Mutating a nanobody against a Legionella pneumophila leucine-rich repeat-containing protein

Target, the leucine-rich repeat-containing protein (possibly one domain of it): MITTEILNIKNELIKRINTCSTQSDSRLDLSSLDLDRLSIDGLIETMQKIPKSVTTLNLSDNGLYQLGTEHLAAALTRLPKASPRLI

Starting nanobody, numbered sequentially along the chain: QVQLQESGGGLVQAGGSLRLSCAASGSSIENAVVGWYRQAPGKQREFVAISGDIGDNYAGSVKGRFTISRDNAKNTVYLQMNSLEPEDTAVYYCNVFIRRRDYWGQGTQVTVSA

The two are predicted to dock like this:
């Protein structure tokens, strides 16, 4: 059951990122997806897939404060070079 | 508007292979996120595979045995299923996500005998 929930999170990420990429949106909303349930590696992988065109990234309401500063910083360093504005 | 028609299901012995097809009409799948789900009797529908621009994802139980693919010229999604097990027995549903909407086929039965 826990594996099914993580798969659902990853699949929703694929859908939202794909929509953003194909429409060349500068804003990407990844809020309220329970991203804190992903492994640190899964979160890093997600950050690496965010399109470089994104200038505003919404990560609110994902419980990320629970990861601690070290793990959260490790994930955020994987954002594209043109670091988006975080919400 | 988007209609999906699955085919390729059937009865196969354990260890065998099947290829499912899903022909889409009403919209091109070129920019779509495509997927496969399955439902065994008495169980909830479960995720099998998904594919989009940024990559593919598979359920752990099928990873390494199943491959999702598509042919944009034929507007068709595929699921290659190898090393089939009795636990793979289910109705398989094609899914296309495009323009922020999910579309579903009616399903095709796959039965894997011991």
């Amino acid at each position: 059951m826990i594996t099914t929930e993580i798969l659902n999170i990853k699949n929703e990420l694929i859908k939202r990122i794909n929509t953003c990429s194909t429409q060349s949106d500068s804003r990407l909303d990844l809020s309220s997806l329970d991203l804190d349930r992903l492994s640190i590696d899964g979160l890093i992988e997600t950050m690496q897939k965010i399109p470089k065109s994104v200038t505003t990234l919404n990560l609110s309401d994902n419980g990320l404060y629970q990861l601690g500063t070290e793990h959260l910083a490790a994930a955020l360093t994987r954002l594209p070079k043109a670091s988006p504005r975080l919400i | 508007q988007v209609q999906l028609q699955e085919s390729g299901g059937g009865l196969v012995q354990a260890g065998g292979s099947l290829r499912l097809s899903c022909a889409a009409s009403g919209s091109s799948i070129e920019n779509a996120v495509v997927g496969w789900y399955r439902q065994a009797p008495g169980k909830q529908r479960e995720f099998v595979a998904i594919s989009g621009d940024i990559g593919d994802n598979y359920a752990g139980s099928v990873k390494g045995r199943f491959t999702i693919s598509r042919d944009n010229a034929k507007n068709t999604v595929y699921l290659q299923m190898n090393s089939l097990e009795p636990e793979d027995t289910a109705v398989y549903y094609c899914n296309v996500f495009i323009r922020r909407r999910d579309y579903w086929g009616q399903g095709t039965q796959v039965t894997v005998s011991a």

All structures and binding outcomes here were computed, not measured.

1. Regarding the target, the R100Y variant was a better predicted binder than the starting design. In CDR3, R100 had rested against target T19, hydrogen-bonded to Q23 and formed a salt bridge with D25. Tyrosine kept the T19 contact and hydrogen-bonded to D25 and the backbone of C20. A rigid ring with a polar tip apparently suited this helix end better than a flexible cation. Y100 was carried forward.

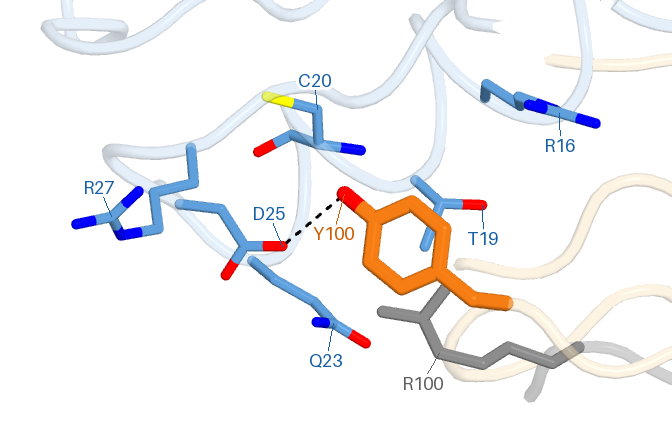
R100Y near target T19, C20, Q23 and D25, with the old side chain gray, the new one orange and the target's residues blue. These views use one predicted model apiece and draw its polar contacts as dashes; the discussion ignores those that don't recur across predictions.

2. Let's talk about I54T. It hurt predicted binding badly. In CDR2, I54 had lain against target I14, I17 and N18, with its backbone hydrogen-bonded to N18. The threonine variant could not be docked reliably, so its contacts are unknown. A smaller, polar side chain was probably a poor cover for the target's isoleucines.

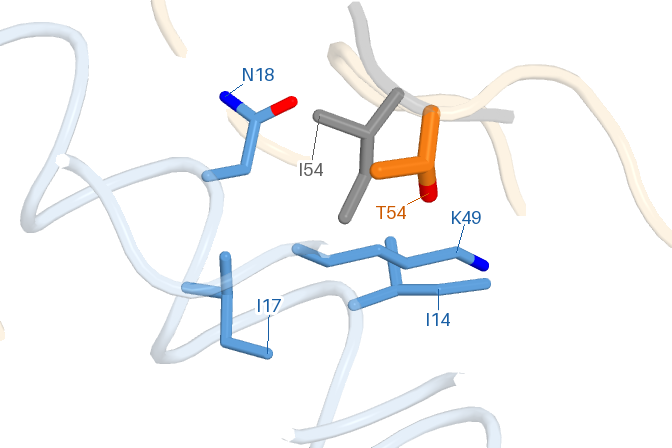
I54T laid onto the earlier design's pose, with target I14, I17, N18 and K49.

3. Honestly, the F97L/Y100R mutant looked like a big step backward in the predictions. It removed the CDR3 phenyl ring from target K15, gave up the tyrosine's bonds to target C20 and D25, and yielded no trustworthy complex. The starting design had docked with R100, which suggests that leucine at 97 added damage of its own.

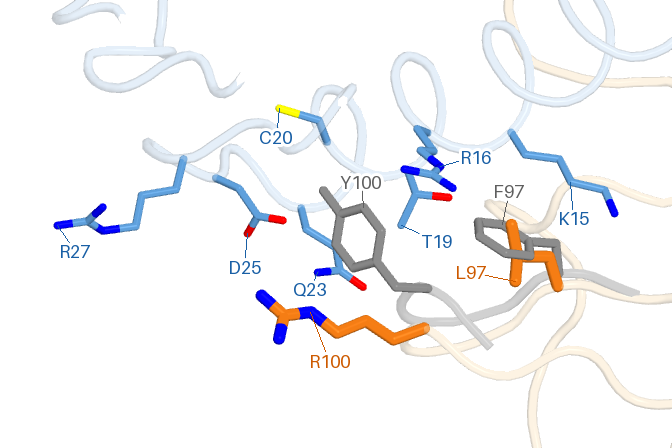
F97L/Y100R laid onto the earlier design's pose, with target K15, T19, C20 and D25.

4. For F97M, the computed result was a large loss relative to the best design so far. Again, no dependable binding geometry emerged. Methionine is hydrophobic too, but it lacks the flat face that F97 had offered target K15. An aromatic ring can support a lysine's carbon chain and attract its charge, which may be what went missing.

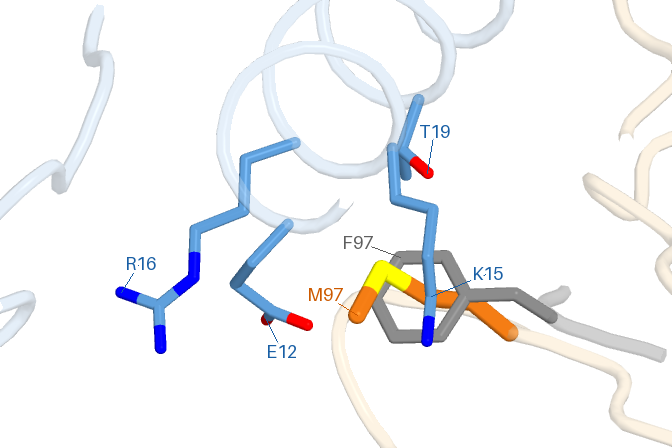
F97M with target E12, K15, R16 and T19.

5. The Y100H variant was a much worse predicted binder than the best design so far. Histidine still sat against target T19, but the hydrogen bonds to C20 and D25 disappeared, as did the binder's I54 backbone bond to target N18. The shorter ring probably could not reach the partners of the tyrosine hydroxyl.

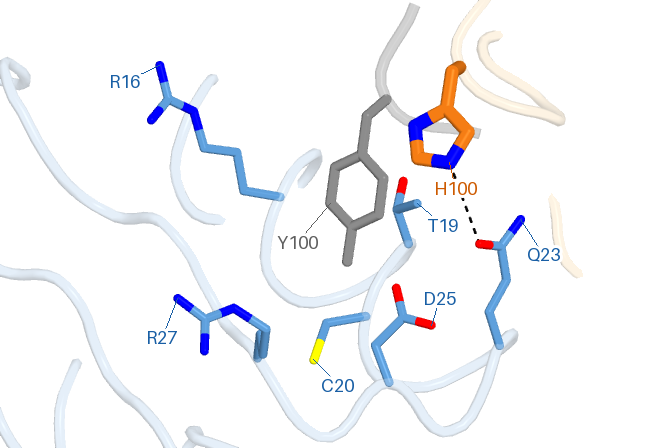
Y100H with target T19, C20, Q23 and D25.

6. Next came F97Y, which helped predicted binding. The ring stayed against target K15 and now also met T19, although that contact did not persist in later models. Tyrosine preserved the aromatic face, and its hydroxyl plausibly suited the polar surroundings. Y97 joined Y100 in the best design so far.

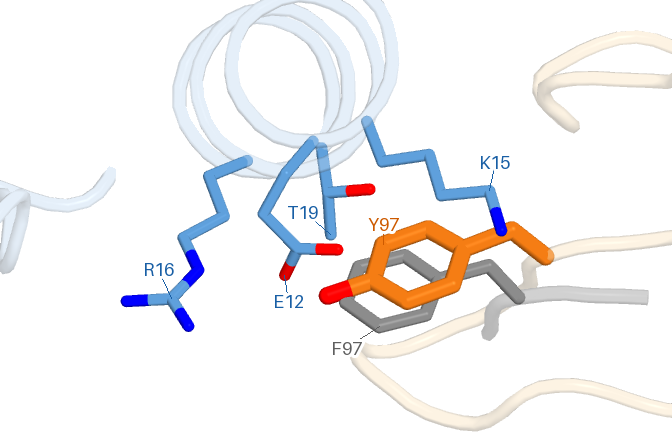
F97Y with target E12, K15, R16 and T19.

7. The G52S/D53N mutant looked like an improvement in the predictions. In CDR2, G52 had only grazed target N18, whereas serine settled against it. N53 kept the backbone hydrogen bond to N18 that D53 had made. The binder's N31 gained a backbone bond to target T22, while I54 lost its own to N18. Filling space beside N18 or removing a charge could have helped, but neither mutation was tested alone. Both were kept.

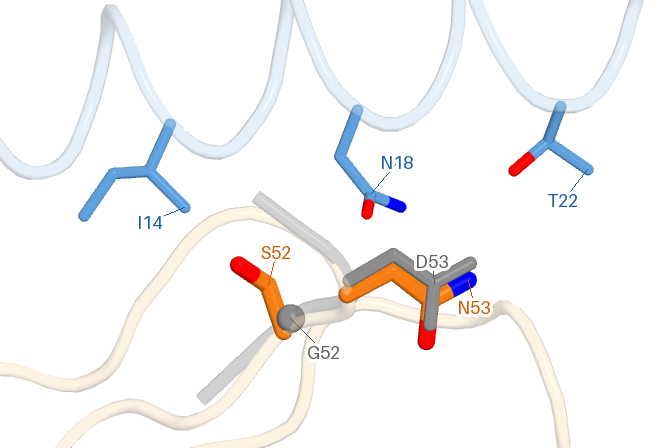
G52S/D53N with target I14, N18 and T22.

8. Binding was modelled for I50T/R99N, and the result was a large loss against the best design so far. CDR2's I50 had spanned target N11, I14 and K15, but threonine merely brushed N11. The binder also lost N57's hydrogen bond to target N11 and I54's contact with I14. Position 99 in CDR3 stayed at the fringe of target T19 and Q23. That makes I50T the likelier cause, though the pair was not separated.

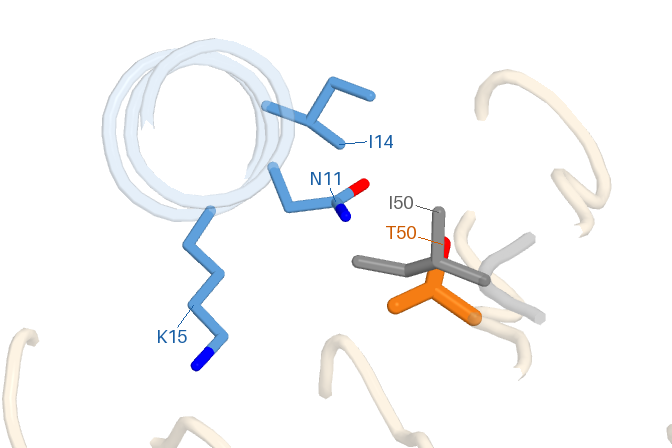
I50T with target N11, I14 and K15.

9. The R99K variant was about as good a predicted binder as the best design so far. Lysine, like arginine, hardly reached target T19 and Q23, as seemed reasonable for a conservative swap at the edge. A new hydrogen bond from the binder's N95 to target K15 brought no evident benefit, and R99 stayed.

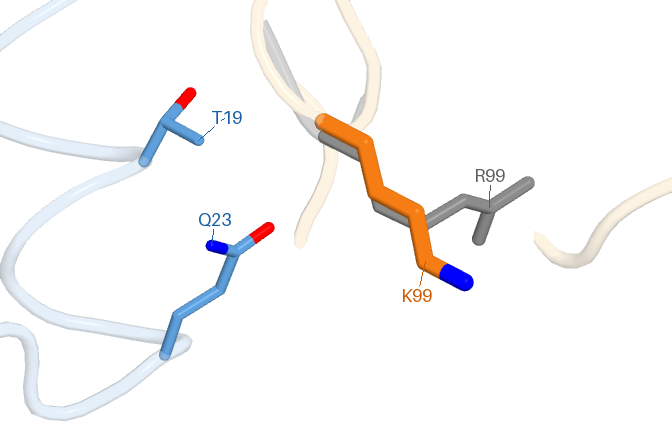
R99K with target T19 and Q23.

10. Then there was V33L, which hurt predicted binding severely. CDR1's V33 had nestled among target I14, K15 and N18, while leucine touched only K15. Farther away, the binder's N31 and Y100 lost their hydrogen bonds to target T22 and C20, respectively. The longer side chain may have been too bulky here, shifting the nanobody on the helix.

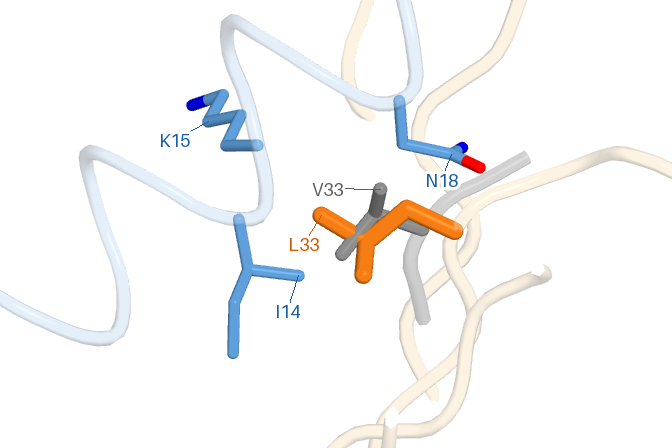
V33L with target I14, K15 and N18.

11. The A32G/V33L mutant looked like a major step backward in the modelling. A32 in CDR1 had made only marginal contact with target N18, and the double mutant found no reliable placement. Glycine's extra flexibility did not rescue L33, and its own effect remained unknown.

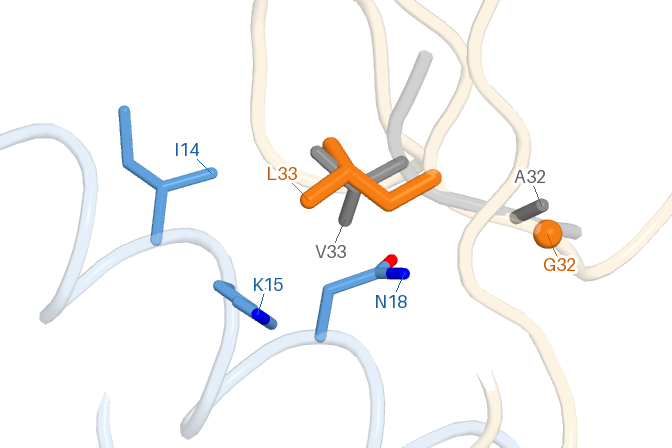
A32G/V33L with target I14, K15 and N18.

12. For Y58E, the computed result was parity with the best design so far. This CDR2 position only skimmed target L7 with either side chain, which probably explains why trading a ring for a negative charge mattered so little. Y58 was retained.

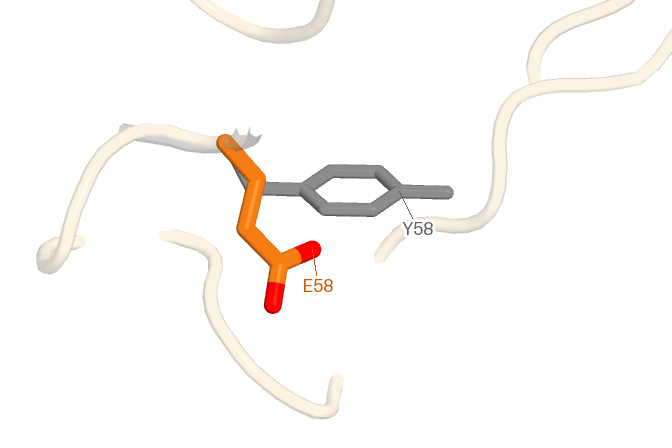
Y58E, with no target residue close enough to be drawn.

13. The Y97F/Y100N variant was a far worse predicted binder than the best design so far. F97 still leaned on target K15, but N100 made no lasting contact where tyrosine had engaged target T19, C20 and D25. The binder's I50 and I54 also lost contact with target K15 and N18, respectively. Both mutations removed a residue that had helped earlier, so both may have contributed.

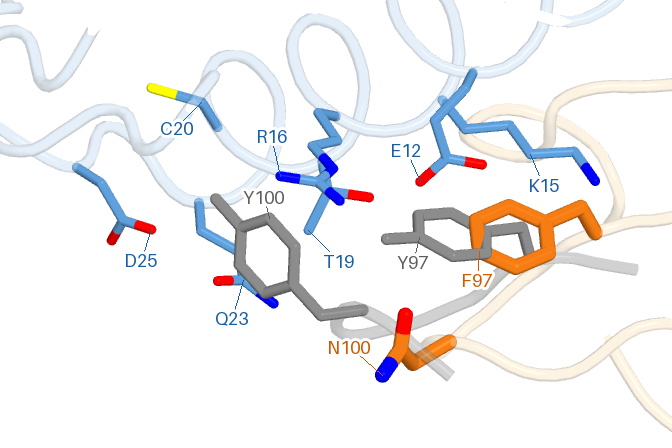
Y97F/Y100N with target K15, T19, C20 and D25.

14. Let's talk about N95E/Y97R. It hurt predicted binding greatly. In CDR3, N95 had scarcely met target K15, and glutamate formed a salt bridge with it. R97 bridged to target E12 and still lay along K15, but that put like charges together. The binder's V33 lost target I14, and Y100 lost its bond to C20. The new salt bridges apparently could not offset the repulsion and the missing ring, though neither mutation was isolated.

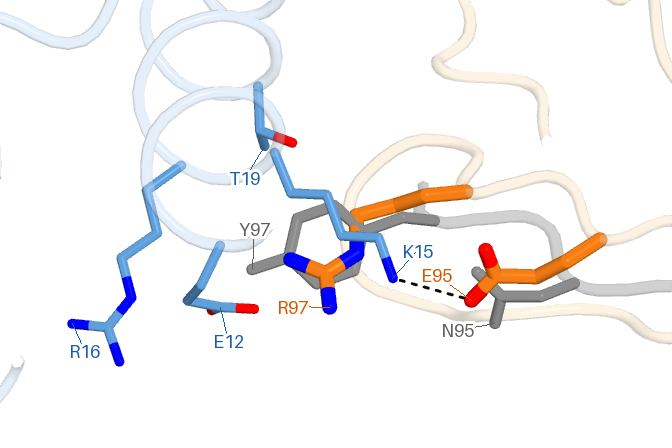
N95E/Y97R with target E12, K15, R16 and T19.

15. Honestly, the Y97W mutant looked like a large step backward in the predictions. Tryptophan kept the contact with target K15 and added a hydrogen bond to T19. However, the binder's N31 and Y100 lost their bonds to target T22 and C20. The larger ring system may have nudged the neighboring loops out of place, so being aromatic was not enough.

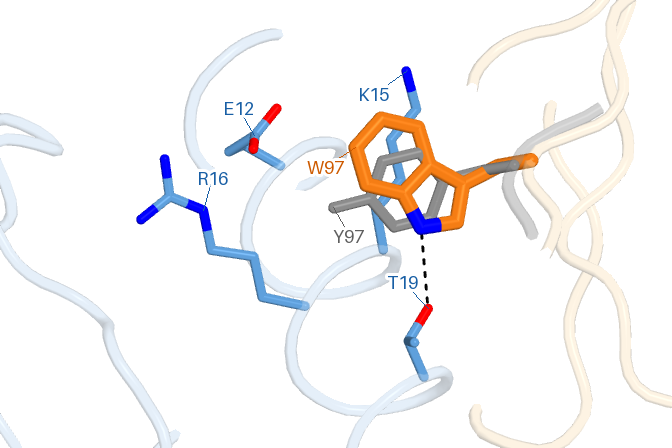
Y97W with target E12, K15, R16 and T19.

16. For S52E, the modelled result was a loss relative to the best design so far. Glutamate kept serine's contact with target N18 and reached I14, while the binder's I54 came away from target I14 and I17. The binder's N31 also lost its bond to target T22. A carboxylate was probably unwelcome beside that hydrophobic patch.

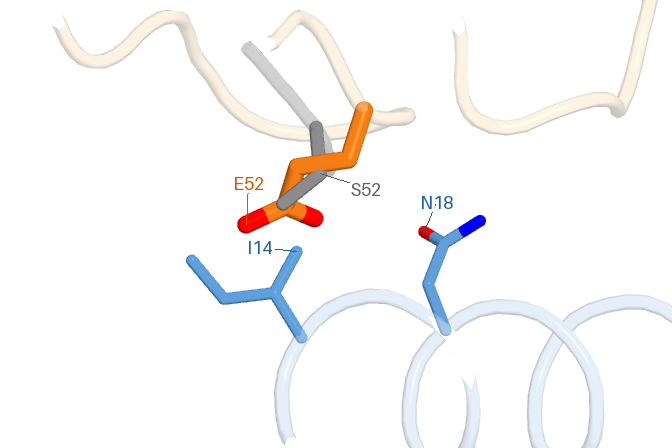
S52E with target I14 and N18.

17. The S52Y variant was roughly as good a predicted binder as the best design so far. Tyrosine also reached target I14 and N18, and the binder's N53 gained further contact with N18. The binder's I54 lost target I14 but kept I17, while N31 lost its bond to T22. Gains and losses seemed to cancel, suggesting that glutamate's problem had been charge more than size. S52 stayed.

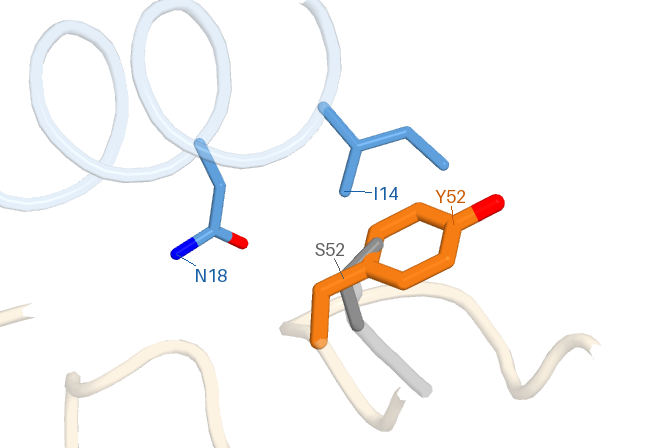
S52Y with target I14 and N18.

18. Y100N on its own hurt predicted binding sharply. Asparagine only grazed target T19 and made no bond to C20 or D25. The binder's N31 and N53 also lost backbone bonds to target T22 and N18. Like histidine, asparagine was probably too short, and this mutation alone was enough for a large loss like that of variant 13.

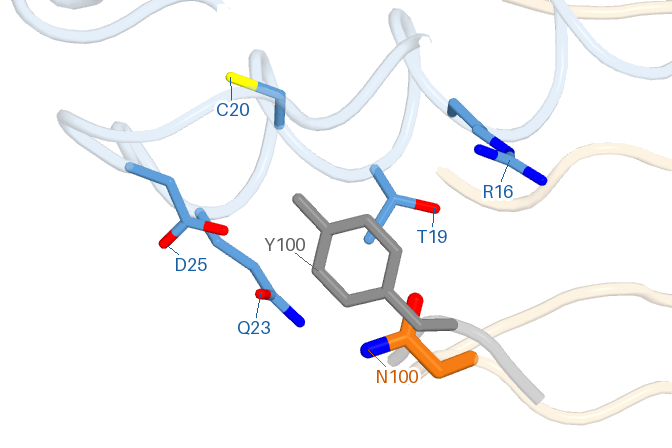
Y100N with target T19, C20, Q23 and D25.

The best design overall was variant 7, carrying G52S/D53N/F97Y/R100Y. It was predicted to bind far better than the starting nanobody, with moderate confidence in the modelled interface.

Final sequence: QVQLQESGGGLVQAGGSLRLSCAASGSSIENAVVGWYRQAPGKQREFVAISSNIGDNYAGSVKGRFTISRDNAKNTVYLQMNSLEPEDTAVYYCNVYIRYRDYWGQGTQVTVSA

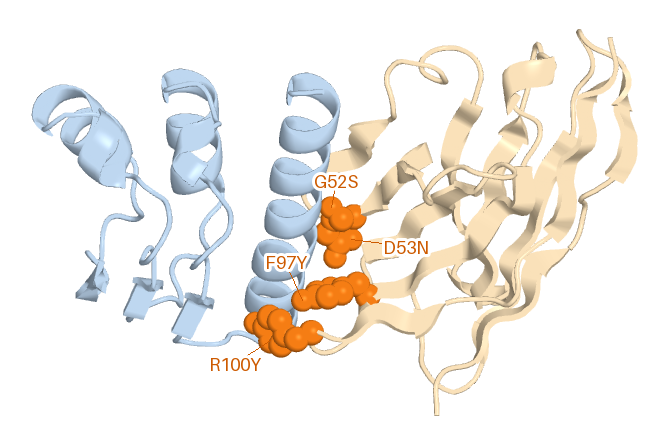
The final complex, with the target pale blue, the binder pale orange and the side chains that differ from the start as orange spheres.

For this target, the predictions favored a close fit along the helical face from L7 to T22. In CDR3, they preferred tyrosine at 97 against target K15, and tyrosine at 100 to cover target T19 and reach C20 and D25. Around target I14, they favored the compact hydrophobic V33 and I54, and probably I50. Beside target N18, the neutral pair S52/N53 did well, with tyrosine tolerated at 52. The binder's N31, F47, N57 and D102 also held the interface, with D102 pairing with target K15, but they were never mutated. Positions 58 and 99 each tolerated a substitution without gain.

The predictions argued against shorter side chains at 100, nonaromatic or oversized ones at 97, leucine at 33, threonine at 54 and glutamate at 52. New hydrogen bonds or salt bridges were not worth having when they came with the loss of established packing and backbone contacts.